How does a binder get a grip on a patch that is mostly charge? This site, on a winged helix-turn-helix transcriptional regulator from Schaedlerella, is a stretch of helix and loop crowded with glutamate and aspartate, with a lysine, an arginine and a few nonpolar side chains among them. Water solvates such a surface well, so a binder has to make up for each polar interaction it displaces.

The target sequence, possibly a single domain of the protein, is: MVQAEEKGKPEGDITKTTTKTLVKILGLMRERPDITAEELAEEIGITKNGIRYHIKKLKSQGKIVRIDPSKYGQWKVFDE

The starting binder is a nanobody (VHH): QVQLQESGGGLVQAGGSLRLSCAASGTITYVRRAGWYRQAPGKERELVASITYAGRTKYADSVKGRFTISRDNAKNTVYLQMNSLKPEDTAVYYCAVEARPPYGGRKYEKYWGQGTQVTVSS

Here is the predicted structure of the unmutated complex.
Amino acid sequence: MVQAEEKGKPEGDITKTTTKTLVKILGLMRERPDITAEELAEEIGITKNGIRYHIKKLKSQGKIVRIDPSKYGQWKVFDE
Amino acid sequence: QVQLQESGGGLVQAGGSLRLSCAASGTITYVRRAGWYRQAPGKERELVASITYAGRTKYADSVKGRFTISRDNAKNTVYLQMNSLKPEDTAVYYCAVEARPPYGGRKYEKYWGQGTQVTVSS
């Protein structure tokens, strides 16, 4: 996560519930490794771009990786 | 192929309650959304309630506070608890699911049950 929590505060809904949102995303990825960003957006109740933002962050933190991209991919979630 | 079987409909007096069930069988798929629709004579089929895989719900305004949708993913079953029933709730109620194959699929198909009659008398 960047120091300022985002320049100018991204959509307030994203920063206000980021921890709970990340936990829910990880849980859904574990239960449904083939879950898509669109499905995550619907389940979480945020935009697809908001989901892609969280996915990028989780990848950069080494918490998830996408495997088998030739088959639309699957999520692997690492426990730390 | 998914097959849906509704149960729990019937005749009830106004103010009463009914609980509808919809059991899914057949090829196991990812069900992103399941729901209940209703159609009264001479009217178009309308969404009553829907629920996503992880439990996010939506309700028609006419049933908010009276109806509750829920699901049991382990049993592939969706429920509609209908309380404080009114004569205008009289309709055939249909279960529907939107599903895709696991792994590699992104095309959703919508499956319908055959419907169950709910009749609310004054």

Numbering is sequential along each chain and follows no antibody scheme. All the structures and effects described here come from a computer model, so they are plausible but untested predictions. Each round modifies the best design so far, initially the starting nanobody, which the model cannot dock with confidence.

Round 1 is Tyr103Gly, which removes an aromatic ring from CDR3. With no settled pose, the tyrosine has no known partners. The predicted effect is negative, and the substitution is dropped. The variant's placement is just as uncertain, so contacts cannot explain the result.

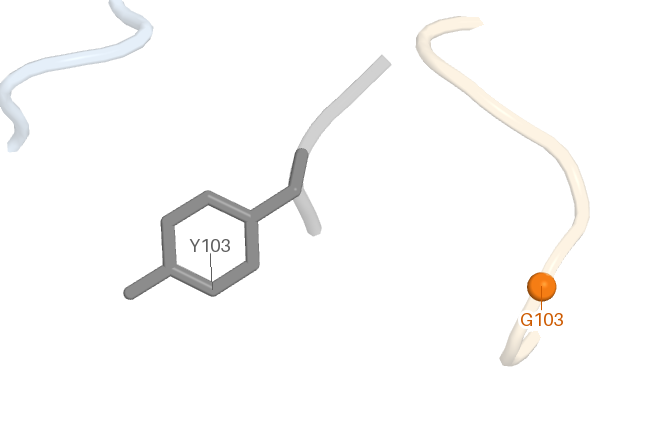
Tyr103Gly, with the old binder laid onto the new pose and no target residue near enough to draw; close-ups show the old side chain in gray, the new one in orange and target residues in blue. Each close-up shows one of several predicted models, with close polar atoms joined by dashes; the text counts only contacts that most of the models share.

Round 2 combines Arg56Ser + Arg106Lys, in CDR2 and CDR3 respectively. Neither arginine has contacts that can be trusted. Computed binding goes down, and both substitutions are discarded. Docking remains unresolved, and either change could be responsible.

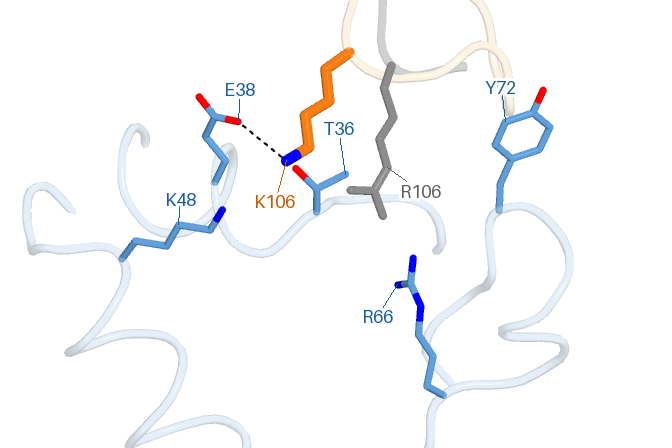
Arg106Lys, with target residues Thr36, Glu38, Lys48, Arg66 and Tyr72.

Round 3, Gly104Arg, replaces a CDR3 glycine whose surroundings are undefined. It is predicted to be neutral and is not kept. The nanobody still has no settled position, even with an extra positive charge to offer an acidic site.

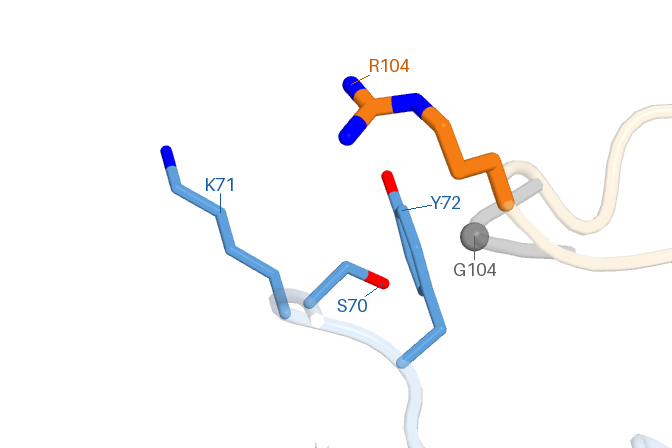
Gly104Arg, with target residues Ser70, Lys71 and Tyr72.

Round 4 makes the same exchange next door, Gly105Arg, again at a residue with no established partner. Predicted binding is essentially unchanged and the pose stays uncertain, so the starting design stands.

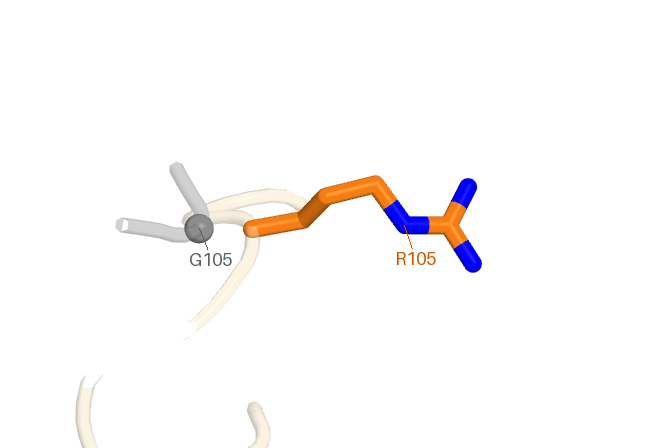
Gly105Arg, with no target residue close enough to be drawn.

Round 5 pairs Tyr103Gly + Gly104Arg, at CDR3 positions that still lack assignable contacts. The predicted effect is negligible, and the pair is set aside. The arginine may offset the cost of losing the tyrosine, but without a credible pose there is no way to see how.

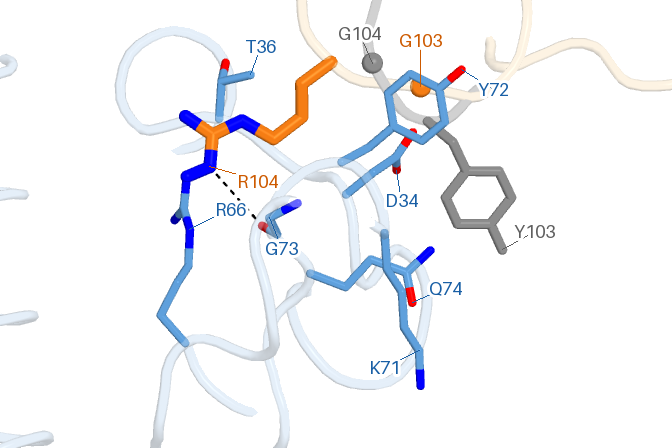
Tyr103Gly + Gly104Arg, with target residues including Asp34, Thr36, Tyr72 and Gln74.

Round 6 is Arg56Asn + Gly105Pro, a shorter, neutral side chain in CDR2 and a rigid residue in CDR3. Neither original residue has a defined contact. Predicted binding is greatly improved, making this the best design so far. A pose now emerges, in which Asn56 hydrogen-bonds to the backbone of the target's Glu42 and rests against its Ile44 and Gly45, while Pro105 only grazes the target's Tyr72. The small amide may fit the end of that helix, and proline may restrict the loop's motion, but their contributions cannot be separated.

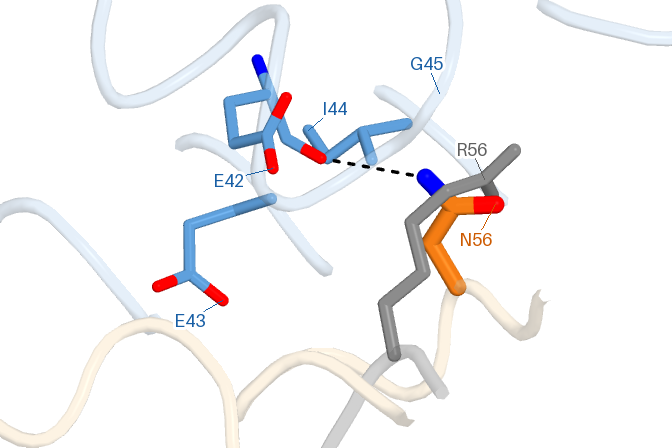
Arg56Asn, with target residues Glu42, Glu43, Ile44 and Gly45.

Round 7 tries Pro102Thr, at a CDR3 proline that just brushes the target's Asp34. This is predicted to be deleterious, so the proline stays. Threonine finds no lasting contact, and the neighboring Tyr103 loses its backbone hydrogen bond to Asp34 and its packing against the target's Asp34 and Gln74. The binder gains a hydrogen bond from Thr52 to Glu43 and packing of Arg106 on Asp34, apparently too little to compensate. Proline probably helps by holding Tyr103 in place.

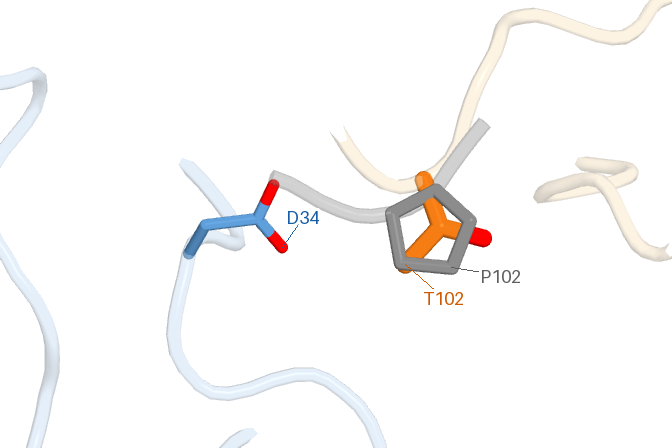
Pro102Thr, with the target's Asp34.

Round 8 is Val31Leu in CDR1, where the valine's backbone hydrogen-bonds to the target's Arg32. Computed binding goes up, and leucine is carried forward. That backbone bond persists. Elsewhere, the binder's Thr52 gains a hydrogen bond to the target's Glu43, while Asn56 loses its bond to the Glu42 backbone. Leucine adds no contact of its own, so the benefit may be indirect, through how the loops sit.

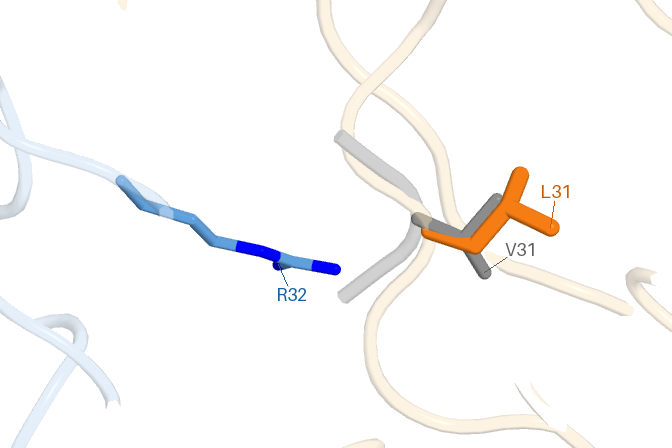
Val31Leu, with the target's Arg32.

Round 9 is Leu31Ile + Lys110Asp. Leu31 makes the backbone bond to the target's Arg32, whereas Lys110, in CDR3, has no persistent partner. The variant is a much poorer predicted binder and is rejected. The model can no longer place it reliably. Branching close to the backbone might disturb CDR1, although valine shares that feature and supported a pose. The charge reversal is also suspect beside so acidic a site, but neither substitution is isolated.

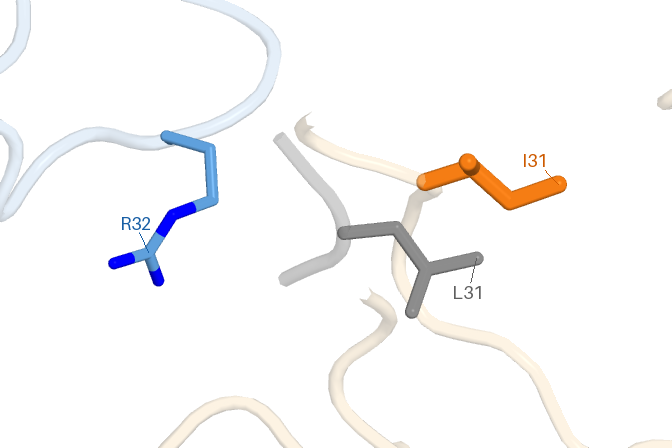
Leu31Ile, with the target's Arg32.

Round 10 brings Tyr30Arg + Ala54Asn. In CDR1, Tyr30 lies against the target's Arg32 and Asp34 and hydrogen-bonds to the latter. In CDR2, Ala54 sits against the target's Glu43 and bonds to it through its own backbone. Predicted binding is sharply reduced, and neither substitution is retained. No dependable pose survives. An arginine could be repelled by the target's Arg32, and asparagine could crowd a space that suits alanine; either or both may be at work.

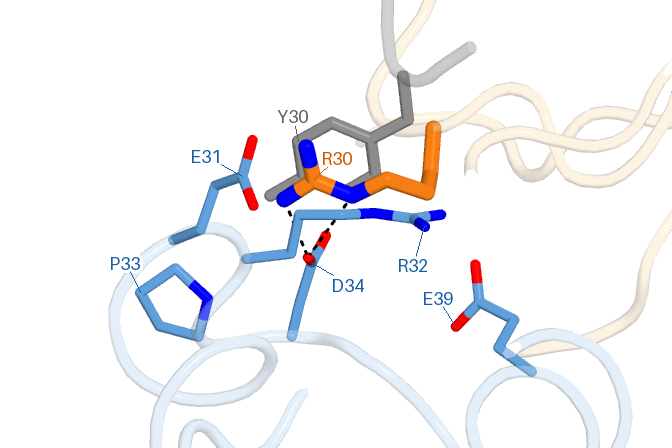
Tyr30Arg, with target residues Glu31, Arg32, Pro33, Asp34 and Glu39.

Round 11, Leu31Val + Arg100Asn, restores the valine at the position that bonds to the target's Arg32 and replaces a CDR3 arginine that forms salt bridges with the target's Asp34 and Glu39. The predicted effect is strongly negative, and the pair is dropped. The pose shifts, leaving Val31 without a stable contact and Asn100 barely reaching Arg32. The binder's Tyr30 trades Asp34 for Glu43, Tyr53 loses its hydrogen bond to Glu31, and Ala54 picks up Lys24 and Ile44. Since valine was compatible with the earlier pose, the lost salt bridges are the likelier main cause, though this round cannot prove it.

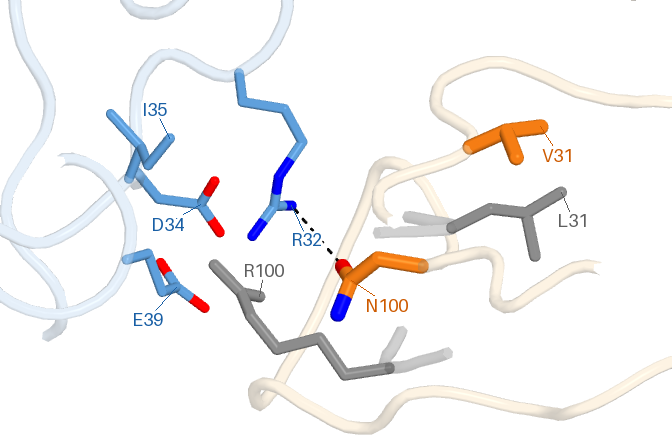
Leu31Val + Arg100Asn, with target residues Arg32, Asp34, Ile35 and Glu39.

Round 12 is Thr52Asn. This CDR2 threonine nestles against the target's Glu43, hydrogen-bonding to both its side chain and its backbone. Computed binding goes down steeply, so threonine remains. Asparagine actually keeps those interactions and also reaches the Glu42 backbone, while the binder's Arg32 gains a salt bridge to Glu42 and Asn56 bonds to the Glu43 backbone. However, Leu31 loses its bond to the target's Arg32, and Arg106 loses a salt bridge to Asp34. The longer side chain may favor one edge of the interface at the expense of the other.

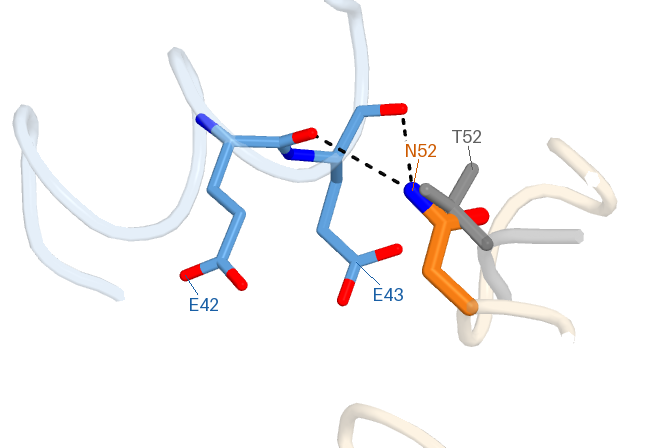
Thr52Asn, with target residues Glu42 and Glu43.

Round 13 combines Tyr53Leu + Asn56Gln in CDR2. Tyr53 lies across the target's Leu28, Glu31 and Arg32, hydrogen-bonds to Glu31, and bonds to Glu43 through its backbone. Asn56 at this stage only skims target residues Glu42 to Gly45. The pair is predicted to be highly deleterious and is discarded. Docking becomes uncertain again. Leucine offers neither a broad ring nor a hydroxyl, which could account for the loss, but the longer glutamine may contribute too.

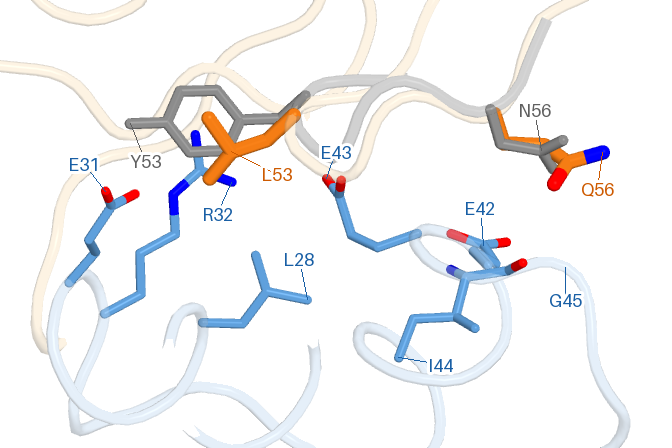
Tyr53Leu + Asn56Gln, with target residues including Leu28, Glu31, Arg32, Glu42 and Glu43.

Round 14 is Arg32Thr in the binder's CDR1, where the arginine makes only glancing contact with the target's Glu42 and Glu43. The result is a better predicted binder and becomes the best design so far. Threonine itself lightly touches the target's Arg32 and Glu43. The gains appear in CDR2, where the Ala54 backbone bonds to the target's Lys24, and Asn56 recovers its bond to the Glu42 backbone and its packing on Gly45. Removing a long, poorly paired side chain may let that loop settle closer.

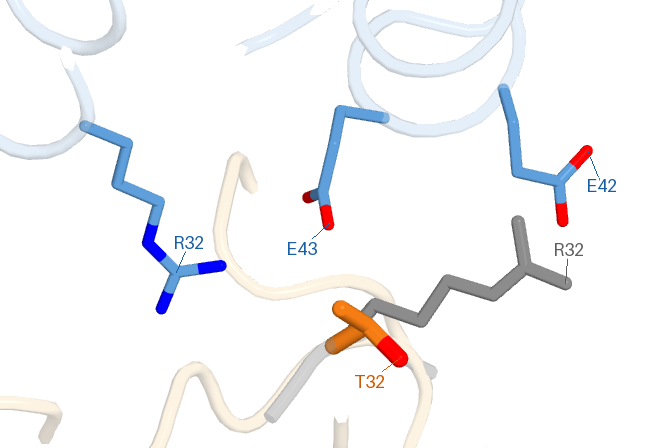
Arg32Thr in the binder, with target residues Arg32, Glu42 and Glu43.

Round 15, Arg100Met, puts a long, uncharged side chain in place of the arginine that bridges the target's Asp34 and Glu39. Predicted binding is greatly reduced, and the substitution is rejected. The model loses confidence in the pose altogether, suggesting that length without charge is not enough here.

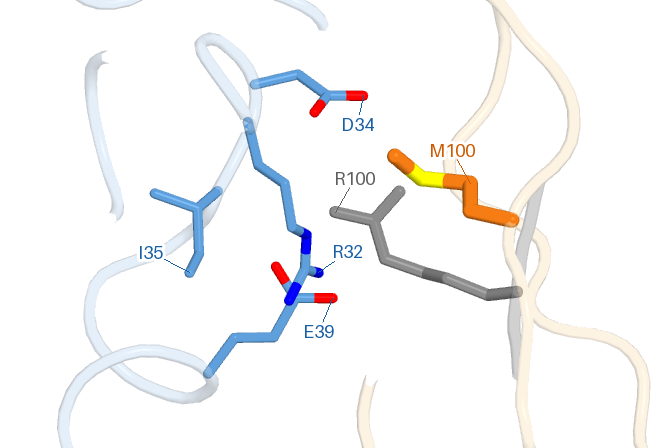
Arg100Met, with target residues Arg32, Asp34, Ile35 and Glu39.

Round 16 replaces the same salt-bridging arginine with a polar amide, Arg100Gln. The predicted effect is very negative, so Arg100 is retained. Glutamine holds no consistent contact, Tyr30 lets go of the target's Asp34, and Leu31 loses its backbone bond. The binder's Tyr108 now bonds to the target's Arg32, and Arg106 leans on Asp34 but comes close to the like charge of Arg32. Asparagine, methionine and glutamine all lack a positive charge, which points to the salt bridges as an anchor for the surrounding contacts.

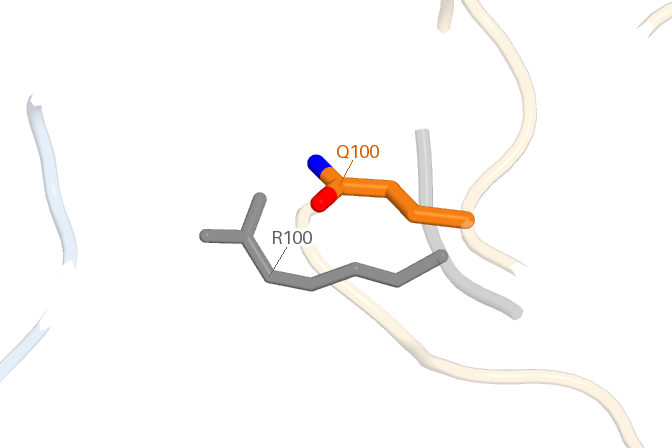
Arg100Gln, with the old binder laid onto the new pose and no target residue close enough to be drawn.

Round 17 is Ala34Met, at a CDR1 position with no regular contact with the target. Predicted binding is about the same, and the substitution is not adopted. Methionine also stays out of the interface, which probably explains the indifference. The binder's Arg71 moves near the target's Arg32, a like-charge approach with no evident net cost.

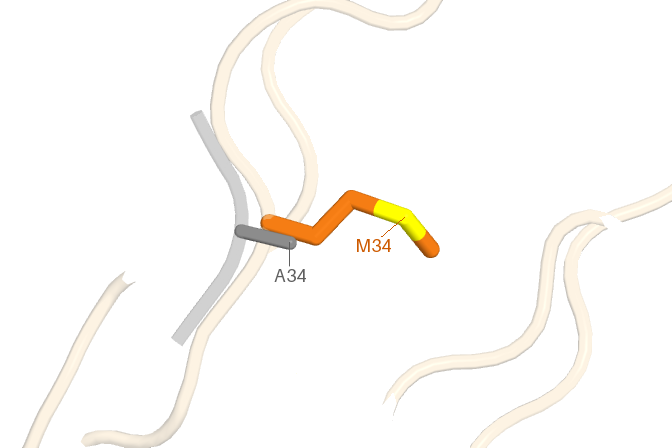
Ala34Met, with no target residue close enough to be drawn.

The best design overall comes from round 14 and carries Val31Leu + Arg32Thr + Arg56Asn + Gly105Pro. It is a far better predicted binder than the start, although its modelled interface is only moderately confident.

Its sequence is: QVQLQESGGGLVQAGGSLRLSCAASGTITYLTRAGWYRQAPGKERELVASITYAGNTKYADSVKGRFTISRDNAKNTVYLQMNSLKPEDTAVYYCAVEARPPYGPRKYEKYWGQGTQVTVSS

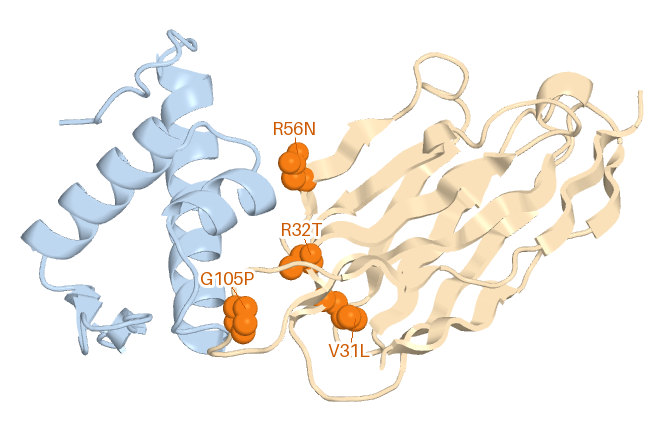
The whole final complex, with the target in pale blue, the binder in pale orange and the side chains that differ from the start as orange spheres.

For this target, the predictions favor well-placed positive charge surrounded by tyrosines and small polar residues. The clearest preference is for arginine at binder position 100, pairing with the target's Asp34 and Glu39. Around it, Tyr30 and Tyr103 cover Asp34, and Tyr108 packs and hydrogen-bonds at Glu39. The binder's Arg33 supplies a salt bridge to Glu42, though neither it nor Tyr108 was varied.

In CDR2, the model favors compact residues along the target's Glu42 to Gly45, namely Thr52, Ala54 and Asn56, with the ring of Tyr53 spanning the target's Leu28, Glu31 and Arg32. The evidence at positions 30, 53, 54 and 56 comes only from paired substitutions, so those preferences are less certain. Leu31, Thr32 and Pro102 seem to help mainly by positioning other residues, and Pro105 may do the same.

The predictions argue against neutralizing position 100, lengthening Thr52, loosening CDR3 at Pro102 or giving up the interface tyrosines. They also give no support to adding arginine simply because the site is acidic: it appears to pay when it reaches a carboxylate partner and leaves the neighboring contacts intact.